Designing a nanobody against an HSP20-like chaperone

The binder covers a patch of beta strands and neighbouring loops on an HSP20-like chaperone from the fungal group leotiomyceta. Glycines and small nonpolar residues make up much of this surface, with acidic side chains among them.

Target sequence: MNQFWNQFNESQDTTKAAETEDHNPDADIFDTENAFVVHVSLPGAKKEDVGVNWDAEKSELSIAGVIYRPGEEEFLKTLAMNERKVGPFERKIRLGTRATPAHIDADSITAKLEDGILRVEVPKLDTGYVEIRKVDIE

Starting nanobody: EVQLVESGGGLVQAGGSLRLSCAASGSTFRSILRRWYRQAPGKQRELVASIFTNGSTNYVDSVKGRFTISRDNAENTLYLQMNSLKPEDTAVYYCWDPPRSYNLEPYWGQGTQVTVSS

Backbone model:
Amino acid sequence: MNQFWNQFNESQDTTKAAETEDHNPDADIFDTENAFVVHVSLPGAKKEDVGVNWDAEKSELSIAGVIYRPGEEEFLKTLAMNERKVGPFERKIRLGTRATPAHIDADSITAKLEDGILRVEVPKLDTGYVEIRKVDIE
Amino acid sequence: EVQLVESGGGLVQAGGSLRLSCAASGSTFRSILRRWYRQAPGKQRELVASIFTNGSTNYVDSVKGRFTISRDNAENTLYLQMNSLKPEDTAVYYCWDPPRSYNLEPYWGQGTQVTVSS
Repeated sequence: MNQFWNQFNESQDTTKAAETEDHNPDADIFDTENAFVVHVSLPGAKKEDVGVNWDAEKSELSIAGVIYRPGEEEFLKTLAMNERKVGPFERKIRLGTRATPAHIDADSITAKLEDGILRVEVPKLDTGYVEIRKVDIE
Repeated sequence: EVQLVESGGGLVQAGGSLRLSCAASGSTFRSILRRWYRQAPGKQRELVASIFTNGSTNYVDSVKGRFTISRDNAENTLYLQMNSLKPEDTAVYYCWDPPRSYNLEPYWGQGTQVTVSS
């Protein structure tokens, strides 16, 4: 059964585009006034197996980790179909655009993994900091 | 086919430092997640530190601020810098790479002994 699915994937020849990554989890981005909120689908992930980082040069949120199938080795040997995406994953998410790069508070980024969703909150800097600077200059 | 070889262990006095290395050989690959574990005599193997390809790191509370995990992607080598060592850090230290597929075991090194005398 898995051999047929592998053959279909190989015939499409899209592996070049993902040569370093086998799994790219789906994500939603909410662009709110005070923060970007990113939801990443990571069903079965454990928080110790997930790393979140911000790349300021690229304005990218990076989520990397590994998802394991739940169960002991003897149970896992009974696997008959393997449609769920497990194993190593990496997702990079640009926040903002080239014309309007994101200005975020990297030290205040938070993440919570619950119910198979990683929720990353990325606070924006521009809404209050510029006003504070104008006062300080006086 | 992937082989992990630790080095850098030894006997050191409390307060001293050691740097552990783990060289990977065999198939070349990039691991999303690499780890150090340790096992004291008669105890369960415990996670010490993790490093992800995106630069994120995690540590067990007992080593935070004293140990630093790092990696050299070009040399396929994992490091653990251990400072301010305590007798309770005495253990065999293992590097770890994740399994490559759903039914495979993770890769473990053979271990390197760290002994911290008081």

All structures and binding effects here are computed rather than measured, and may be mistaken. Residues are numbered sequentially along each chain, not by an antibody scheme. Each variant is built on, and compared with, the best design so far, called the incumbent.

1. How would you characterise the effect of R100M, in CDR3, on binding? Unfavourable: predicted binding suffers, and the starting design stays. Binder R100 has no steady partner, and methionine only grazes target Q12. The nanobody shifts and its Y102 loses packing against target R69 and L79, so the cost may be indirect.

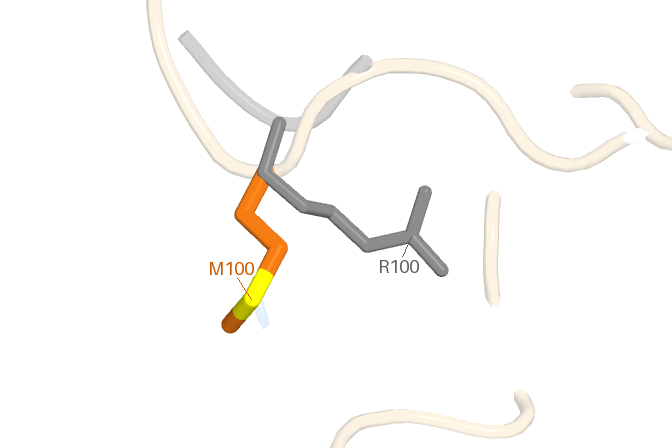
R100M is shown with the old side chain gray and the new one orange; target residues, blue in close-ups, are too distant to appear here. These views use one predicted model apiece and draw its polar contacts as dashes; the text goes by what most predictions agree on, which may be fewer bonds.

2. Would T53S with S56A, both in CDR2, be a gain or a loss for binding? A predicted gain, and this variant becomes the incumbent. The pose shifts, but binder residue 53 still brushes target A64 and E90, and binder residue 56 still rests on target G51. These contacts do not explain the gain, and neither substitution can take sole credit.

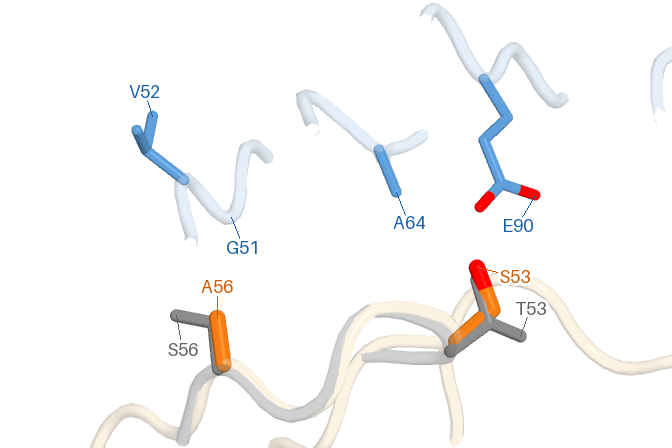
T53S and S56A are shown with target G51, V52, A64 and E90.

3. Is P98H, in CDR3, bad news for binding? No, good news: predicted binding rises greatly, and the substitution is kept. Proline makes no lasting contact, whereas histidine lies against target V66, Y68 and P88, its ring plausibly covering nonpolar surface that proline misses. The pose also shifts, and binder R100 gains salt bridges to target D22 and E90.

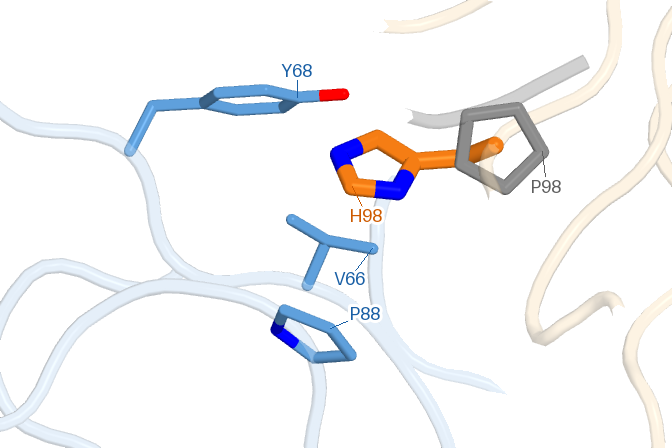
P98H is shown with target V66, Y68 and P88, the old binder laid onto the new pose.

4. Is it true that S50G with T57I, in CDR2, would leave binding unaffected? Yes, essentially so in the prediction, and the incumbent stays. Binder S50's light touch on target E48 disappears, as does binder T57's packing against target K134. Binder N58 gains a hydrogen bond to the target's E48 backbone. The lost contacts may be minor, or offset by this bond.

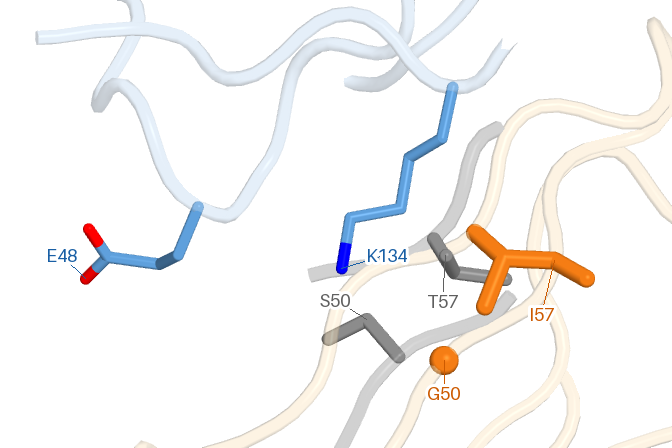
S50G and T57I are shown with target E48 and K134.

5. What is the effect of F52K in CDR2 together with N103T in CDR3? Strongly unfavourable: predicted binding falls, and the variant is dropped. Binder F52 lies across target D49, V50, G51 and G65, while binder N103 merely skims target Q12. The variant cannot be placed reliably, so its contacts are unknown. Losing a flat ring over exposed glycines is a plausible cause, though the pair does not isolate it.

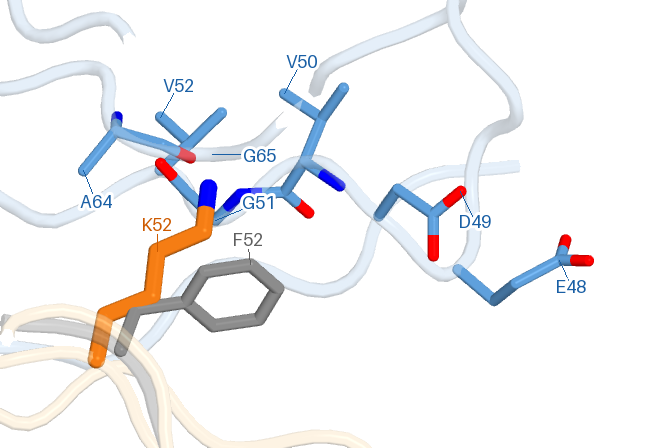
F52K is shown near target D49, V50, G51 and G65, the variant laid onto the earlier design's pose.

6. Would F52L with R100Y be a gain or a loss? A large predicted loss, so neither is kept. Leucine touches target V50, A64 and G65 but lacks phenylalanine's contacts with D49 and G51. Tyrosine gives up arginine's salt bridges to target D22 and E90 and scarcely reaches P88. In the shifted pose, binder R35 loses its hydrogen bond to target E48, and binder E105 nears the like-charged target E73. Either substitution could be responsible.

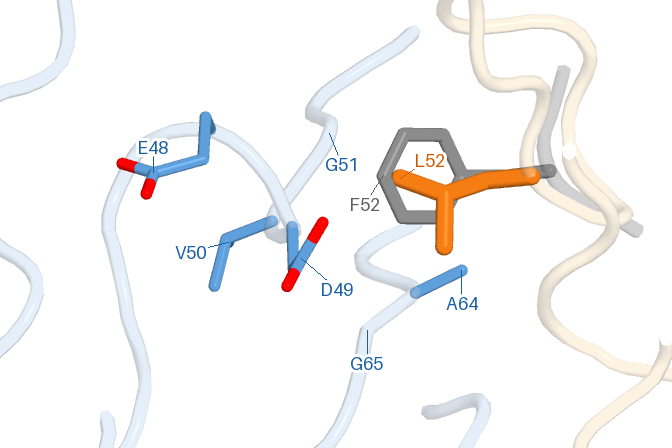
F52L is shown with target E48, D49, V50, G51, A64 and G65.

7. Is R35Y in CDR1, paired with F52H, bad news? Yes, predicted binding suffers badly, and the incumbent stands. Binder R35 forms a salt bridge with target D49 and a hydrogen bond to the backbone of target E48. Tyrosine lacks its charge, and histidine is smaller and more polar than the phenylalanine covering target G51 and G65. Both changes could hurt, but no dependable pose emerges to show how.

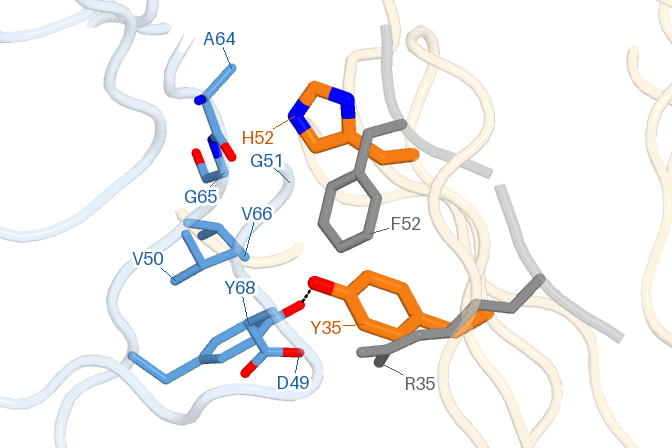
R35Y and F52H are shown with target D49, V50, G51, A64, G65, V66 and Y68.

8. Is it true that R100M, made on the present incumbent, would leave binding unaffected? Yes, predicted binding is about the same, and the substitution is not adopted. Salt bridges to target D22 and E90 give way to methionine packing against E90. As the pose shifts, binder I32 gains contact with target V66 and E90, which may compensate. The contrast with the first variant shows that a substitution's effect depends on the design around it.

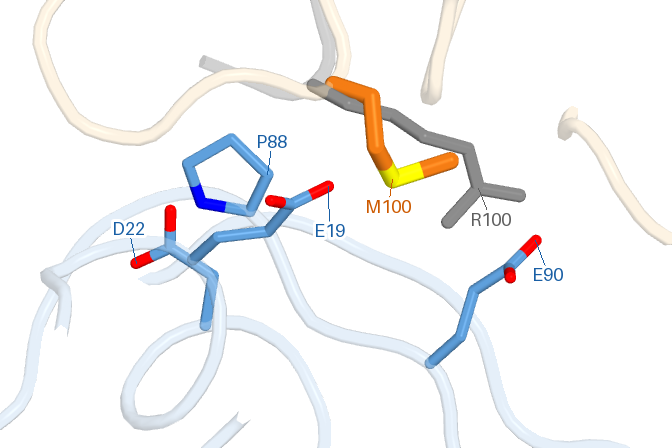
R100M is shown with target E19, D22, P88 and E90.

9. How would you characterise T28I, in CDR1? Neutral: predicted binding is essentially unaltered, and the incumbent remains. Although the pose moves, neither threonine nor isoleucine keeps in contact with the target, so the added nonpolar surface presumably has nothing to bury itself against.

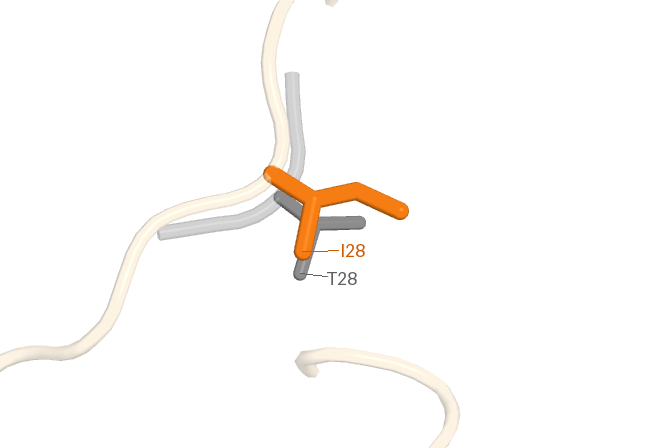
T28I is shown with no target residue near enough to draw.

10. Would N54D, in CDR2, be a gain or a loss? A large predicted loss, and it is discarded. Binder N54 hydrogen-bonds to the backbone of target G51 and S62, and to the S62 side chain. Aspartate, in a shifted pose, keeps a backbone bond to target N53 and packing on S62 and A64, but loses those other bonds. The likely reason is that an amide can donate hydrogen bonds and a carboxylate cannot.

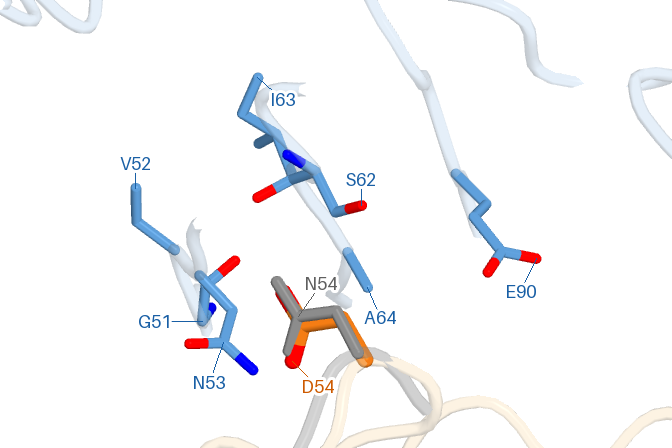
N54D is shown with target G51, N53, S62, A64 and their neighbours.

11. Is R35G, combined with S101M in CDR3, bad news? Yes, modelled binding drops sharply, and the incumbent holds. Glycine removes the binder's links to target E48 and D49, and the pose shifts. Binder residue 101 only brushes target P88, as either serine or methionine. The contacts point to the missing arginine, although its effect is not tested alone.

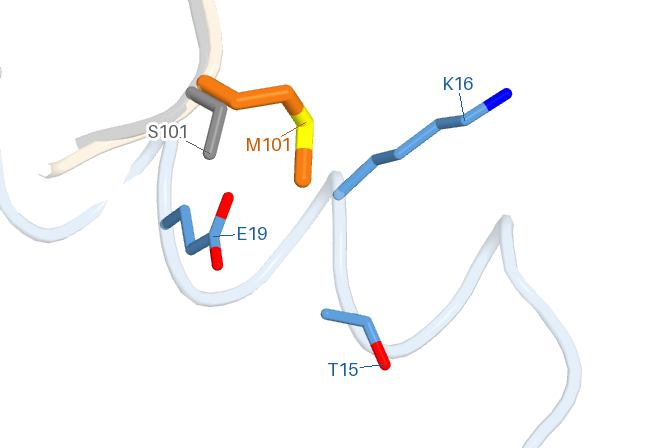
S101M is shown with target T15, K16 and E19.

12. Is it true that S101D with Y102K, in CDR3, would leave binding unaffected? No, binding is predicted to rise, and both join the incumbent. Tyrosine's packing against target V86 is replaced by a lysine that forms a salt bridge with target D22 and lies against H23 and P88. Binder R100 loses its own bridge to D22, and binder D101 sits near the like-charged target E19. Lysine's contacts may outweigh these costs, but the gain belongs to the pair.

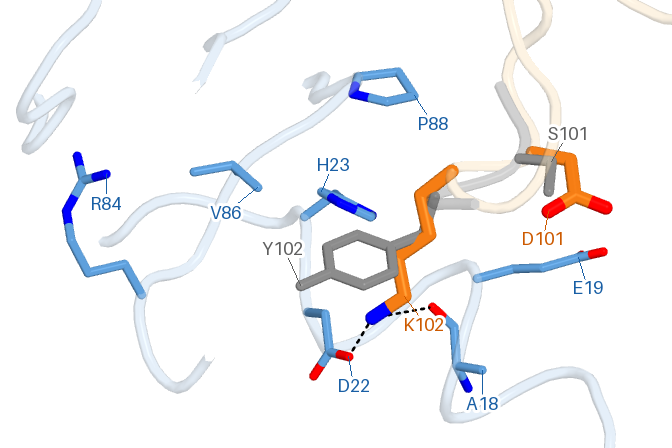
S101D and Y102K are shown with target residues including E19, D22, H23, V86 and P88.

13. What is the effect of S53T in CDR2 with P99I in CDR3? Unfavourable: predicted binding weakens, so neither is kept. In this incumbent, binder S53 hydrogen-bonds to target E90, whereas threonine only skims A64 and E90. Isoleucine loses proline's faint contact with target P88. The missing bond or a less rigid CDR3 could account for the decline.

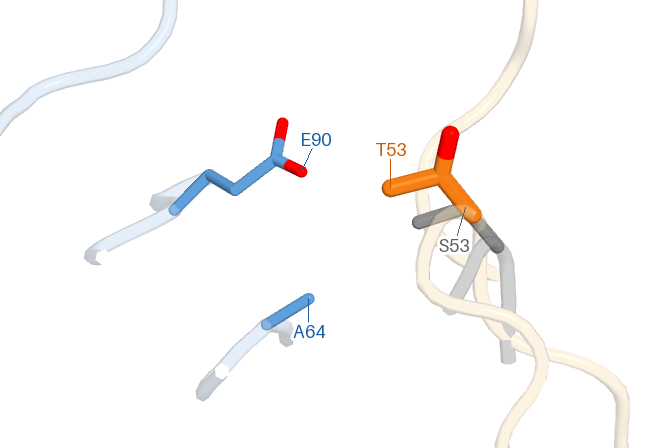
S53T is shown with target A64 and E90.

14. Would L33M in CDR1 with G55D in CDR2 be a gain or a loss? Neither one, by prediction, and the incumbent stays. Methionine preserves leucine's packing against target V66 and also reaches D49, while binder A56 picks up target V52. Binder residue 55 hardly meets target N53 in either form. Extra contacts need not mean a better design.

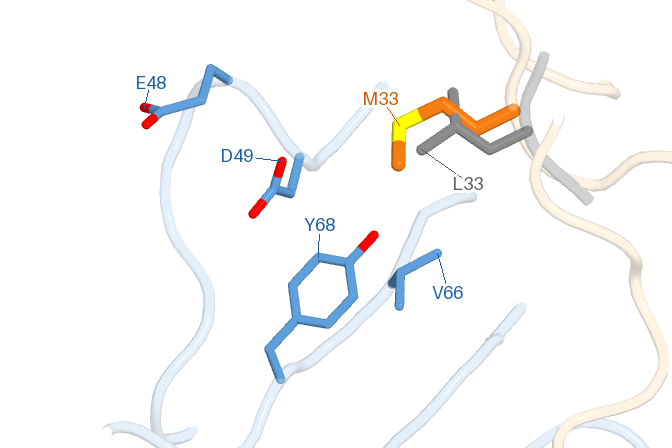
L33M is shown with target E48, D49, V66 and Y68.

15. Is S53R with N54H, in CDR2, bad news? Yes, predicted binding suffers greatly, and the variant is set aside. Arginine turns serine's hydrogen bond with target E90 into a salt bridge, but approaches the positive target K92. Histidine retains asparagine's backbone bonds and touches more of the strands, yet loses the bond to target S62's side chain. The plentiful contacts do not readily explain the loss; repulsion or crowding may contribute.

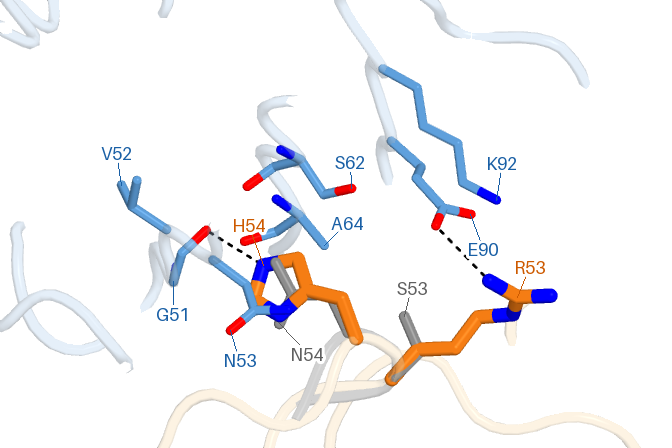
S53R and N54H are shown near target G51, S62, A64, E90 and K92, the old binder laid onto the new pose.

16. Is it true that R100L with K102R, in CDR3, would leave binding unaffected? Yes, computed binding barely changes, and the incumbent is retained. Leucine packs against target E90 in place of a salt bridge, and binder I32 also gains contact there. Binder R102 keeps target P88 but trades D22 and H23 for a hydrogen bond to the backbone of target V86. These salt bridges therefore appear replaceable.

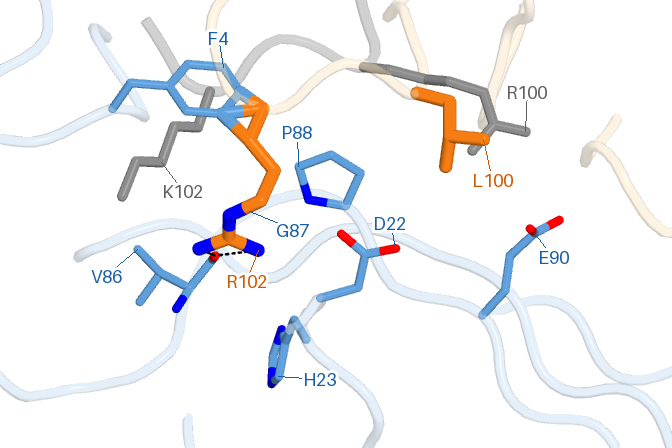
R100L and K102R are shown with target residues including D22, H23, V86, P88 and E90.

17. How would you characterise I32E, in CDR1? Unfavourable: binding is expected to suffer, so isoleucine stays. Binder I32 rests against target G65 and P88. Glutamate keeps the P88 contact and hydrogen-bonds to the G65 backbone, but brings negative charge close to target E90. Repulsion and poorer nonpolar packing probably outweigh the new bond.

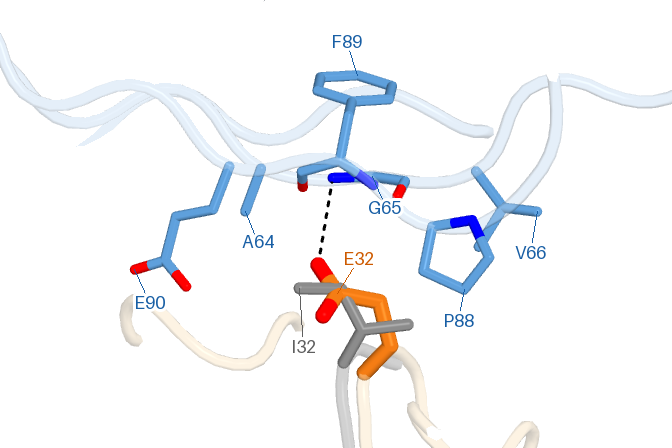
I32E is shown with target A64, G65, V66, P88, F89 and E90.

18. Would N58R in CDR2 with H98Q in CDR3 be a gain or a loss? Neither one in the prediction, so the incumbent stands. Where asparagine grazes target E48, arginine packs against it and bonds to the backbone of target K47 and V50. Glutamine keeps histidine's contacts with target V66 and Y68 and adds a hydrogen bond to Y68, but loses P88. Binder L33 also leaves target V66. Gains and losses may cancel.

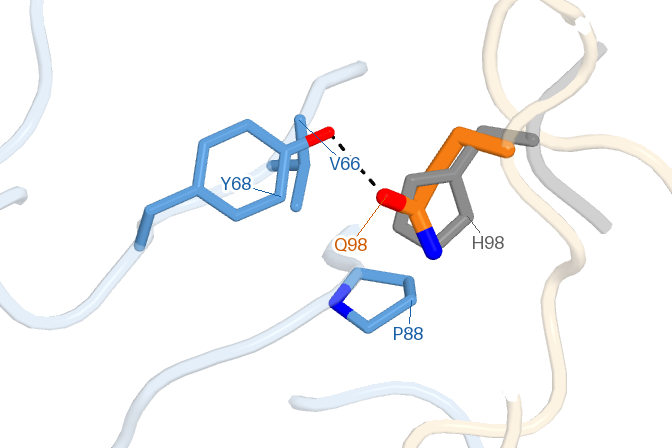
H98Q is shown with target V66, Y68 and P88.

The best design overall carries T53S, S56A, P98H, S101D and Y102K. It is predicted to bind far better than the starting nanobody, and its interface is modelled with confidence.

Final sequence: EVQLVESGGGLVQAGGSLRLSCAASGSTFRSILRRWYRQAPGKQRELVASIFSNGATNYVDSVKGRFTISRDNAENTLYLQMNSLKPEDTAVYYCWDHPRDKNLEPYWGQGTQVTVSS

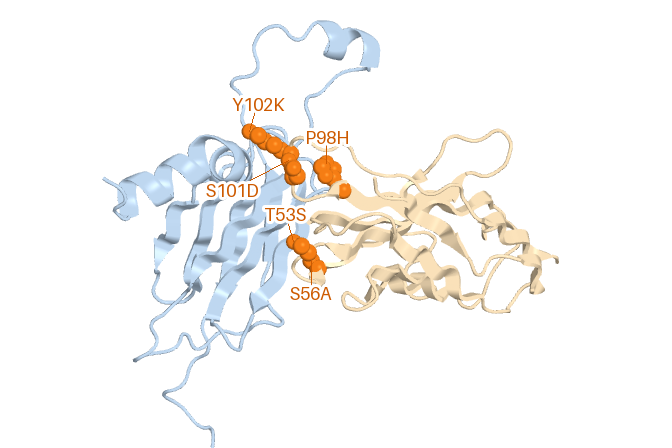
The whole final complex is shown with the target pale blue, the binder pale orange and the side chains that differ from the start as orange spheres.

On this target, the predictions favour a binder with F52 lying over target G51 and G65, N54 offering an amide to target G51 and S62, and a positive R35 meeting target E48 and D49. The evidence is most direct for N54, since the other two change only alongside a second substitution. Nonpolar side chains at binder positions 32 and 33 suit target G65, P88 and V66, and small residues at binder positions 53 and 56 are favoured as a pair.

In CDR3, the predictions favour a side chain at position 98 that reaches target V66 and Y68, with histidine giving the clearest single gain. Binder D101 and K102 help together, although the loop's salt bridges can be traded for other contacts. The predictions argue against acidic residues at binder positions 32 and 54, against enlarging 53 and 54 together, and against giving up F52 or R35.